The target is the bacterial large ribosomal subunit protein bL17.

Target sequence: MPQPTKGPRLGGGPAHERLMLANLAAALFAHKSIKTTETKAKRLRPYAERLITFAKRGDLHARRRVLAVIGDKTVVHELFTEIAPLLAEREGGYTRITKLGFRKGDNAPMAQIELVLEPVTPKAKPAKSTAKAAPKSKAPVEETPDEPASEETAEAEAD

Starting minibinder sequence: GYYRRLLVDAVFDRMDALVYAELRRRGLPPTSENMARVKKEIAERYPDLFNMIMDFFNEEMEAAAQ

Predicted starting complex, target first:
């Protein structure tokens, strides 16, 4: 039988890590693009996207909750009034992580995480996304780079 | 339920109260920059409170995703 599940508040992550993630999210929303280590960017991404999803609801209680986490009311205002509406029409992928190589001093793997805020217009035809829409999801990936597995991957095409 | 929401609200209200009390103690206006800085200091000073805030916040986000 599993262990007693009452009291999940024990062993929650350390407060400083959670505070660091909240501060990184605030910076991301304030500047729309930040540079950080790849590890921090990957940890930040799910929190930032959940914050965005939460903000898209526009609930007054949600705003107060996010303010307690972010702490910067101008950033929270922008998240709820500018960022969330811009992302309301976007289908997934609210953030993008771009690897920037290694920082010289400590050889830390660096990345840029940014909000994908470009306007999404419904296109009558997906002209660009079908350029290589020949999925080949069976064969081993390494055999031919010109048959990229990028389409076979869970494009997560929600048909 | 309802009583848990009241508890959650009280915890969030306590964080807000600490932030505003510290701003007033320092004579600082509640600008975004000042609130963010003080909130960071309050979270570092009261890590158990901040962990409760984060636990409740994560629970609300998970419930909203259902």
């Amino acid at each position: 039988m599993p262990q007693p599940t009452k009291g999940p508040r024990l062993g929650g992550g350390p407060a400083h890590e959670r505070l660091m993630l909240a501060n990184l999210a605030a910076a991301l929303f304030a500047h729309k693009s930040i540079k950080t280590t790849e590890t921090k960017a990957k940890r930040l991404r799910p929190y930032a996207e959940r914050l965005i999803t939460f903000a898209k609801r526009g609930d007054l209680h949600a705003r107060r909750r996010v303010l307690a986490v972010i702490g910067d009311k101008t950033v929270v205002h922008e998240l709820f009034t500018e960022i969330a509406p811009l992302l309301a029409e976007r289908e997934g992928g609210y953030t993008r992580i771009t690897k920037l190589g290694f920082r010289k001093g400590d050889n830390a793997p660096m990345a840029q995480i940014e909000l994908v805020l470009e306007p999404v217009t419904p296109k009558a035809k997906p002209a660009k996304s079908t350029a290589k829409a020949a999925p080949k999801s069976k064969a081993p990936v390494e055999e031919t780079p010109d048959e990229p597995a990028s389409e076979e991957t869970a494009e997560a095409e929600a048909d | 339920g309802y009583y848990r929401r009241l508890l959650v609200d009280a915890v969030f209200d306590r964080m807000d109260a600490l932030v505003y009390a510290e701003l007033r103690r320092r004579g600082l206006p509640p600008t975004s920059e000042n609130m963010a800085r003080v909130k960071k200091e309050i979270a570092e000073r009261y890590p158990d409170l901040f962990n409760m805030i984060m636990d409740f916040f994560n629970e609300e986000m998970e419930a909203a995703a259902q």

Nothing here has been measured at the bench: all structures and all effects on binding are computed predictions.

## Mutant 1: F57I

F57I replaces an aromatic ring in the binder's third helix with a smaller, branched side chain. The starting design has no reliable placement on the target, so the partners of Phe57 are unknown. Predicted binding is reduced, and the start remains the running best. The mutant's placement is also uncertain, so contacts cannot explain the loss.

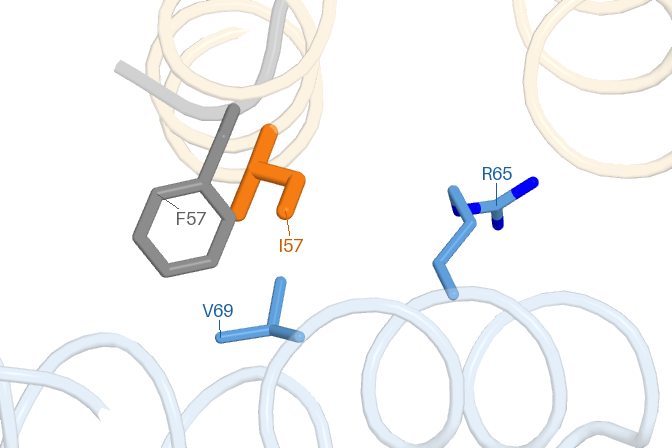
F57I near target Arg65 and Val69, with the old binder overlaid on the new pose, the old side chain gray, the new one orange and target residues blue. The close-ups each come from a single predicted structure, whose polar contacts are dashed; the description keeps to bonds found in a majority of the models.

## Mutant 2: E60Q

E60Q removes the negative charge of binder Glu60, in helix 3, whose contacts cannot be assigned either. The mutation reduces predicted binding and is dropped. Glutamine has nearly the same shape, so the charge may matter, but there is no dependable structure to show how.

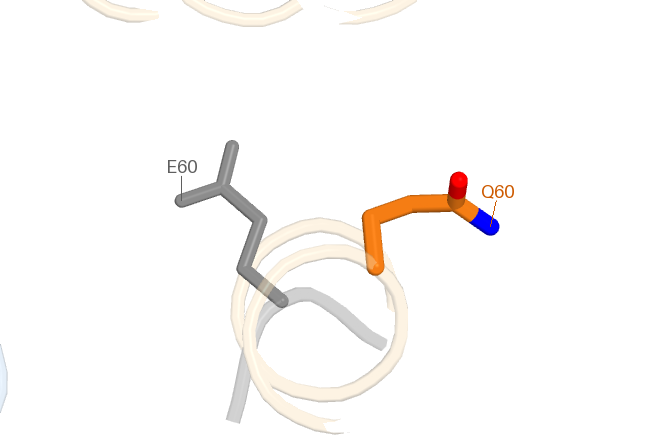
E60Q, with the old binder overlaid on the new pose and no target residue near enough to draw.

## Mutant 3: F50A

F50A trims Phe50, another helix 3 residue with undetermined partners, to a methyl group. Predicted binding is reduced relative to the start. Losing hydrophobic surface is a plausible cause, though the complex remains too uncertain to tell.

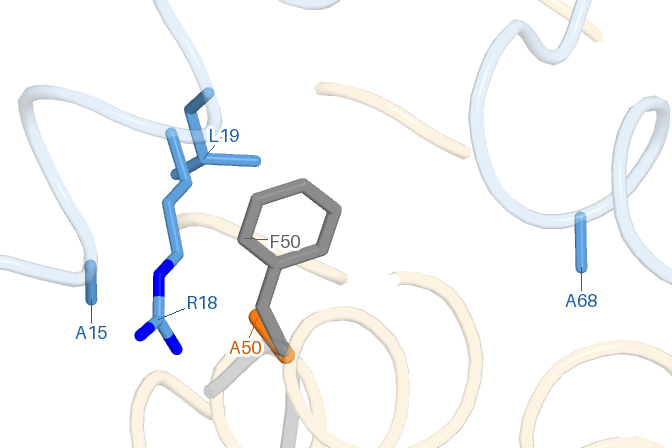
F50A with target Ala15, Arg18, Leu19 and Ala68.

## Mutant 4: K40N

K40N exchanges a long, positive side chain in binder helix 2 for a short, neutral amide. What Lys40 touches is unknown. Predicted binding is greatly improved, and this mutant becomes the running best.

The binder now has a credible position on the target, with Asn40 just grazing target Leu19 and Asn23. Such light contact hardly explains so large a gain. The benefit may lie in removing lysine, whose length or charge could suit this arginine-rich surface poorly.

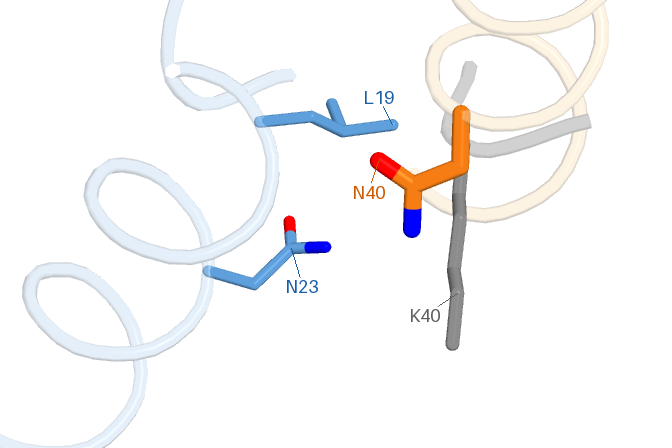
K40N with target Leu19 and Asn23.

## Mutant 5: N51D

N51D turns an amide in binder helix 3 into an acid. Asn51 rests against target Ala15, hydrogen-bonds to its backbone, and bonds to target Arg18 through both side chain and backbone. The result is reduced predicted binding.

Asp51 keeps similar contacts and forms a salt bridge with Arg18, but a backbone hydrogen bond between binder Ala36 and target Gly71 disappears. Stripping water from a charged group may cost more than the salt bridge repays.

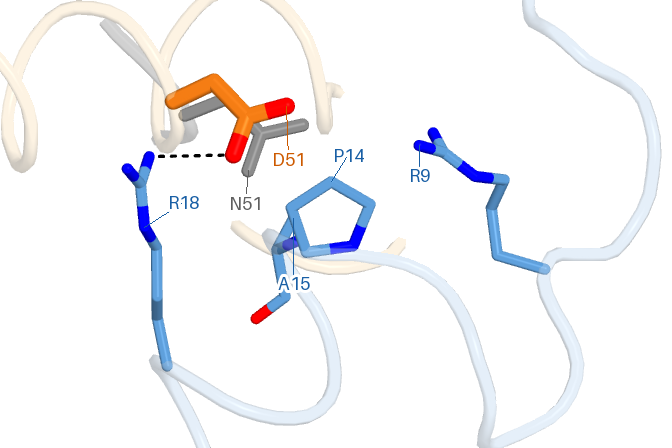
N51D with target Arg9, Pro14, Ala15 and Arg18.

## Mutant 6: A64I

A64I enlarges Ala64, which lies against target Phe54 near the end of binder helix 3. Predicted binding is reduced.

Ile64 reaches target Arg57 as well as Phe54. However, binder Glu60 loses its hydrogen bond to target His61, and binder Met61 comes away from target Tyr47 and Leu51. The extra bulk probably keeps the helix from seating closely.

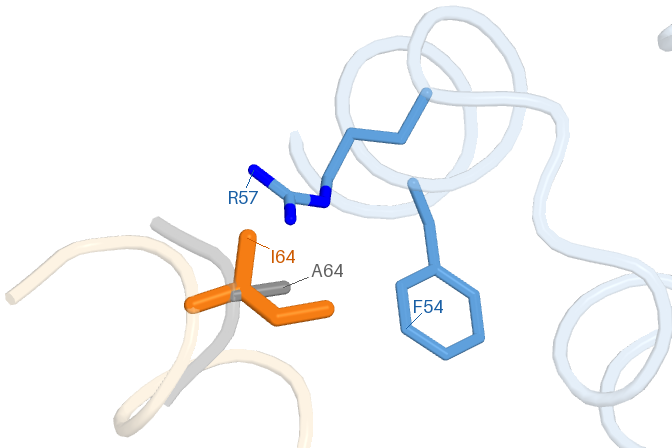
A64I with target Phe54 and Arg57.

## Mutant 7: M15F

M15F puts a ring into binder helix 1, where Met15 makes no lasting contact with the target. This improves predicted binding, and M15F joins K40N in the running best.

Phe15 only brushes target Ala68, but contacts shift elsewhere. Binder Lys39 now meets target Val69, and binder Phe50 meets target Ala15, while binder Met35 and Ala36 lose their respective contacts with target Lys73 and Gly71. The ring may act indirectly, by adjusting how the helices sit.

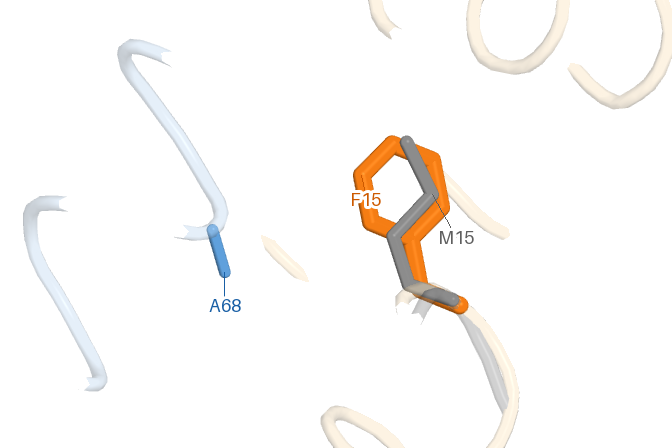
M15F with target Ala68.

## Mutant 8: V8S

V8S makes Val8, a helix 1 residue in faint contact with target Arg65, smaller and polar. Predicted binding is improved, so the running best now carries V8S, M15F and K40N.

Ser8 hydrogen-bonds to Arg65. The mutation also removes a branched, greasy group from beside that charged residue, and this relief could account for the gain with or without the bond.

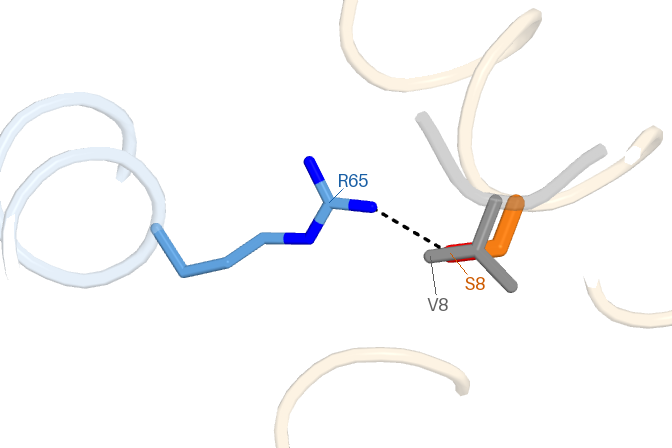
V8S with target Arg65.

## Mutant 9: F57M

F57M substitutes a flexible chain for the ring of binder Phe57, which in the running best nestles among target Leu51, Phe54, Arg65, Val66 and Val69. Predicted binding is essentially unchanged, and Phe57 stays.

Met57 reaches all of these but Leu51. This largely hydrophobic patch seems to need a side chain that fills it, whether aromatic or not.

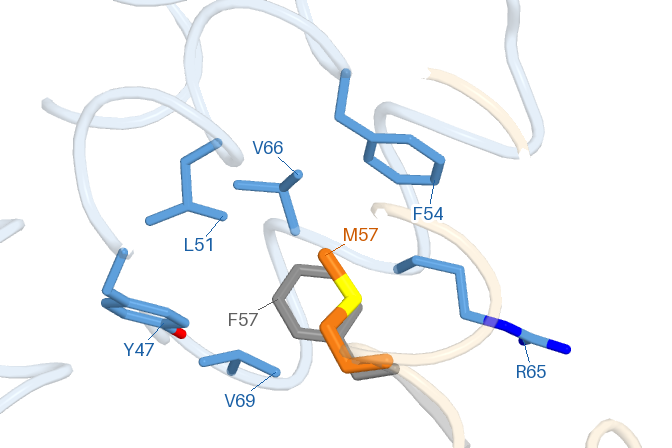
F57M with target Tyr47, Leu51, Phe54, Arg65, Val66 and Val69.

## Mutant 10: E44M

E44M replaces the acid of Glu44, which leans on target Leu19 from binder helix 2, with a nonpolar group. The mutation leaves predicted binding about the same and is not kept.

Met44 touches target His16 in addition to Leu19. Either side chain can apparently cover the leucine, and the extra contact brings no evident benefit.

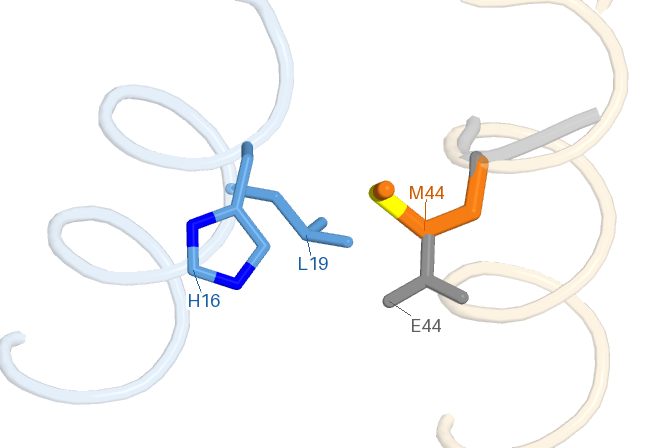
E44M with target His16 and Leu19.

## Mutant 11: F12I

F12I changes Phe12, in binder helix 1, whose ring lies against target Arg65 and Ala68. Predicted binding is sharply reduced.

Ile12 retains both partners and adds target Arg64. Yet binder Lys39 loses its hydrogen bond to target Asn23 and its packing against Val69, and binder Glu60 no longer bonds to target His61. The flat ring may set a spacing on which the other two helices depend.

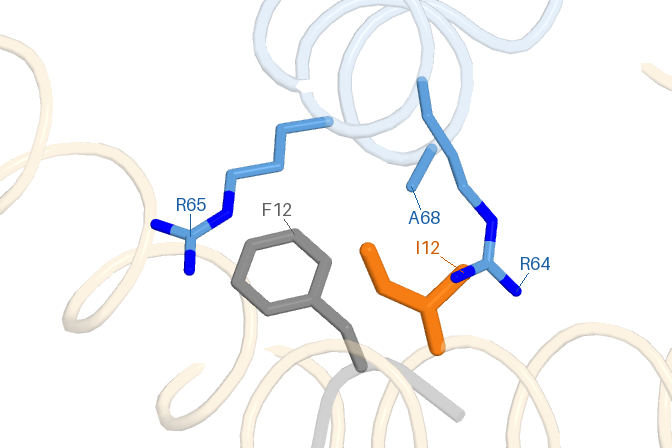
F12I with target Arg64, Arg65 and Ala68.

## Mutant 12: S8A

S8A deletes the hydroxyl through which binder Ser8 hydrogen-bonds to target Arg65. With predicted binding effectively unchanged, the running best keeps serine.

Ala8 makes only glancing contact with Arg65, and binder Lys39 slips off target Gly71. Since alanine does about as well without the hydrogen bond, the earlier gain at this position probably comes from removing valine.

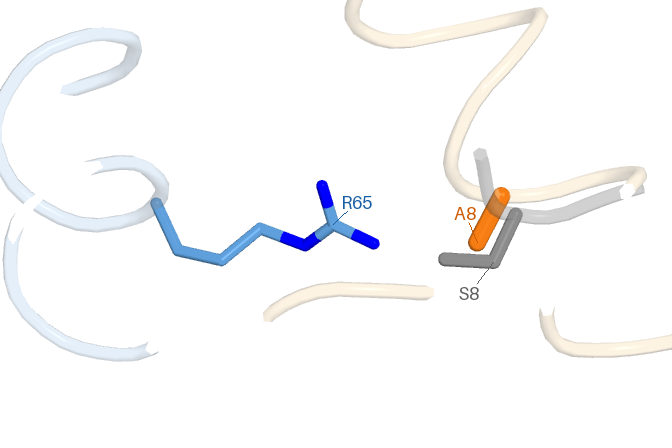
S8A with target Arg65.

## Mutant 13: N51Q

N51Q adds one carbon to binder Asn51, the hydrogen-bonding partner of target Ala15 and Arg18. A large reduction in predicted binding follows.

Gln51 keeps only the backbone hydrogen bond to Arg18, and binder Lys39 loses contact with target Gly71. The amide is chemically the same, but the longer side chain likely carries it past its partners.

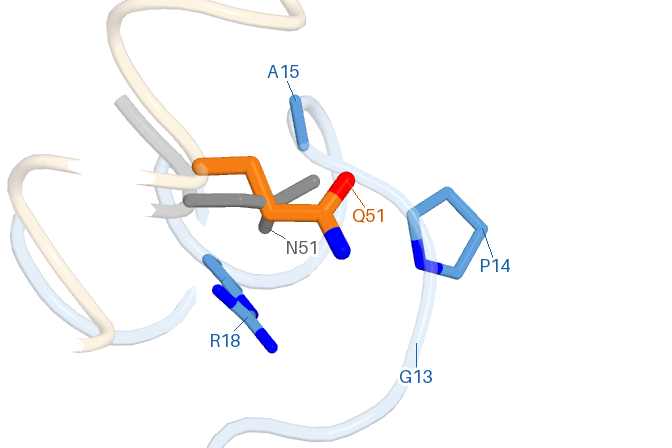
N51Q with target Gly13, Pro14, Ala15 and Arg18.

## Mutant 14: N51F

N51F places a hydrophobic ring where the amide of binder Asn51 engages target Ala15 and Arg18. Predicted binding is greatly reduced.

Phe51 presses against target Pro14, Ala15 and Arg18 but makes no hydrogen bonds, and binder Asn40 parts from target Leu19. Together, the three substitutions suggest that this site needs a short, neutral, hydrogen-bonding side chain.

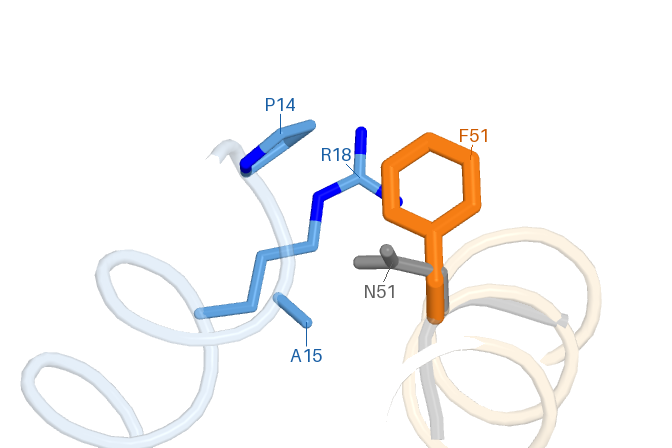
N51F with target Pro14, Ala15 and Arg18, the old binder overlaid on the new pose.

## Mutant 15: F50D

F50D introduces a small acid at binder Phe50, which in the running best covers target Ala15, Arg18 and Leu19. Predicted binding is much reduced, and the binder can no longer be placed with confidence.

There are no trustworthy new contacts to interpret. As alanine also fares worse here, the position probably calls for a broad nonpolar surface, despite the nearby arginine.

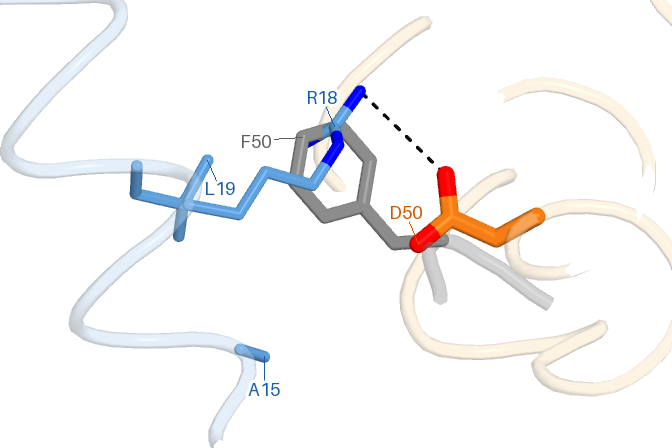
F50D with target Ala15, Arg18 and Leu19.

## Mutant 16: E60I

E60I makes binder Glu60 hydrophobic. The glutamate sits against target Phe54, His61 and Arg65, with a hydrogen bond to the histidine and a salt bridge to the arginine. The mutation strongly reduces predicted binding.

Ile60 still touches Phe54 and Arg65, and binder Phe57 gains contact with target Tyr47, but both polar links are gone. Along with E60Q, this points to the carboxylate as the important feature.

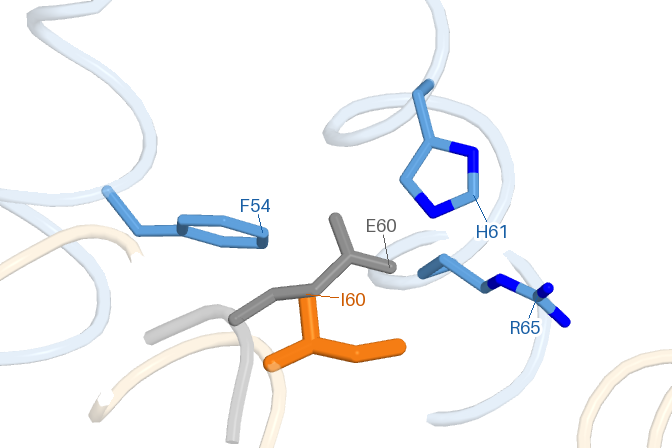
E60I with target Phe54, His61 and Arg65.

## Mutant 17: S32E

S32E brings a longer, negative side chain to binder helix 2. Ser32 tucks against target Asp72 and hydrogen-bonds to the backbones of target Lys73 and Thr74, as well as to the Thr74 side chain. Predicted binding is reduced.

Glu32 touches Lys73 and Thr74 and keeps the side-chain bond, but it loses the backbone bonds and sits close to the negative Asp72. Binder Lys39 also leaves target Gly71. Repulsion and the lost bonds likely both contribute.

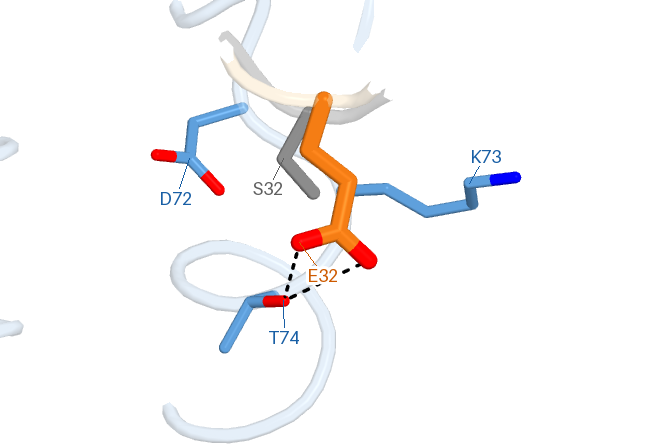
S32E with target Asp72, Lys73 and Thr74.

## Mutant 18: F57V

F57V shortens binder Phe57, whose ring spans target Leu51, Phe54, Arg65, Val66 and Val69. Predicted binding is reduced by a wide margin.

Val57 reaches only Arg65 and Val69. Binder Lys39 loses its packing against target Val69, and a new hydrogen bond from the backbone of binder Asn58 to target Arg50 does not compensate. With methionine tolerated and isoleucine not, reach appears to matter more than hydrophobicity alone.

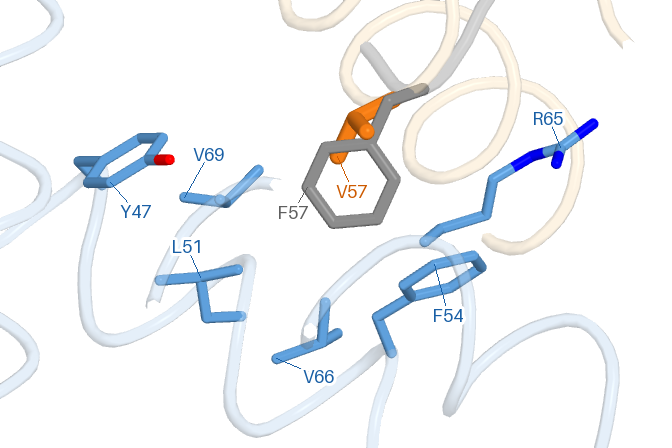
F57V with target Tyr47, Leu51, Phe54, Arg65, Val66 and Val69.

## Mutant 19: F15I

F15I swaps binder Phe15, which skims target Ala68, for a branched aliphatic residue. Predicted binding is greatly reduced, so Phe15 stays.

Ile15 has no persistent target contact, and binder Lys39 loses its hydrogen bond to target Asn23. Binder Met35 and Ala36 regain the contacts with target Lys73 and Gly71 seen with Met15. This reversal supports the idea that the ring influences the seating of the whole binder.

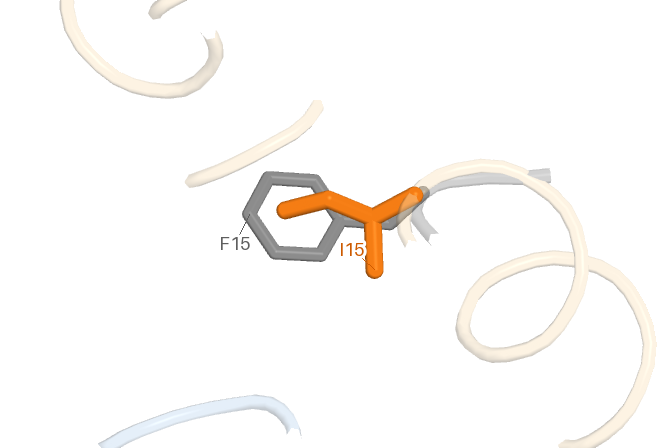
F15I, with the old binder overlaid on the new pose and no target residue near enough to draw.

## The final design

The best design overall is mutant 8, which carries V8S, M15F and K40N. Its predicted binding is greatly improved over the start, and its interface is modelled with confidence.

Final sequence: GYYRRLLSDAVFDRFDALVYAELRRRGLPPTSENMARVKNEIAERYPDLFNMIMDFFNEEMEAAAQ

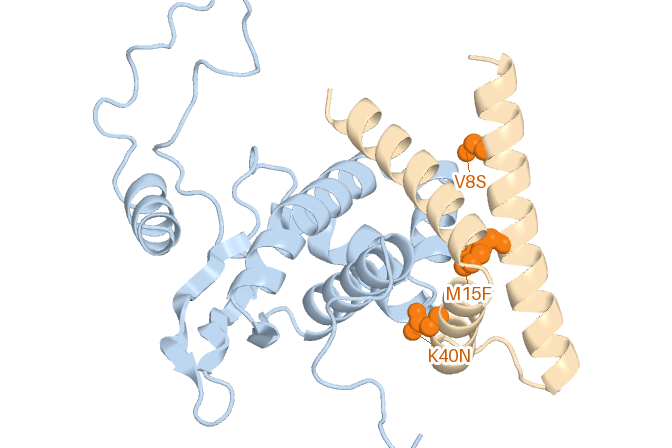
The final complex, with the target pale blue, the binder pale orange and the side chains changed by V8S, M15F and K40N as orange spheres.

## What the predictions favor

Binder helix 3 carries much of the modelled interface. The predictions favor phenylalanine or methionine at position 57, against the target patch around Phe54, Val66 and Val69, and a large hydrophobic ring at 50, over target Ala15 and Leu19. They favor asparagine at 51 for target Ala15 and Arg18, and glutamate at 60 for target His61 and Arg65. Binder Asp9, Asp55 and Glu62 also pair with target arginines, though no mutant tests them.

On helix 2, short, neutral, polar residues do well: Ser32 bonds to target Lys73 and Thr74, and Asn40 bonds to target Asn23 in the final model. On helix 1, the preference is for phenylalanine at 12 and 15 and for serine or alanine at 8.

The changes to avoid in the binder are isoleucine or valine in place of the tested rings, added bulk at 51 or 64, lysine at 40, loss of the acid at 60, and new acids at 32, 50 or 51. Even on this positively charged surface, the predictions favor negative charge only where its position and neighbors suit it.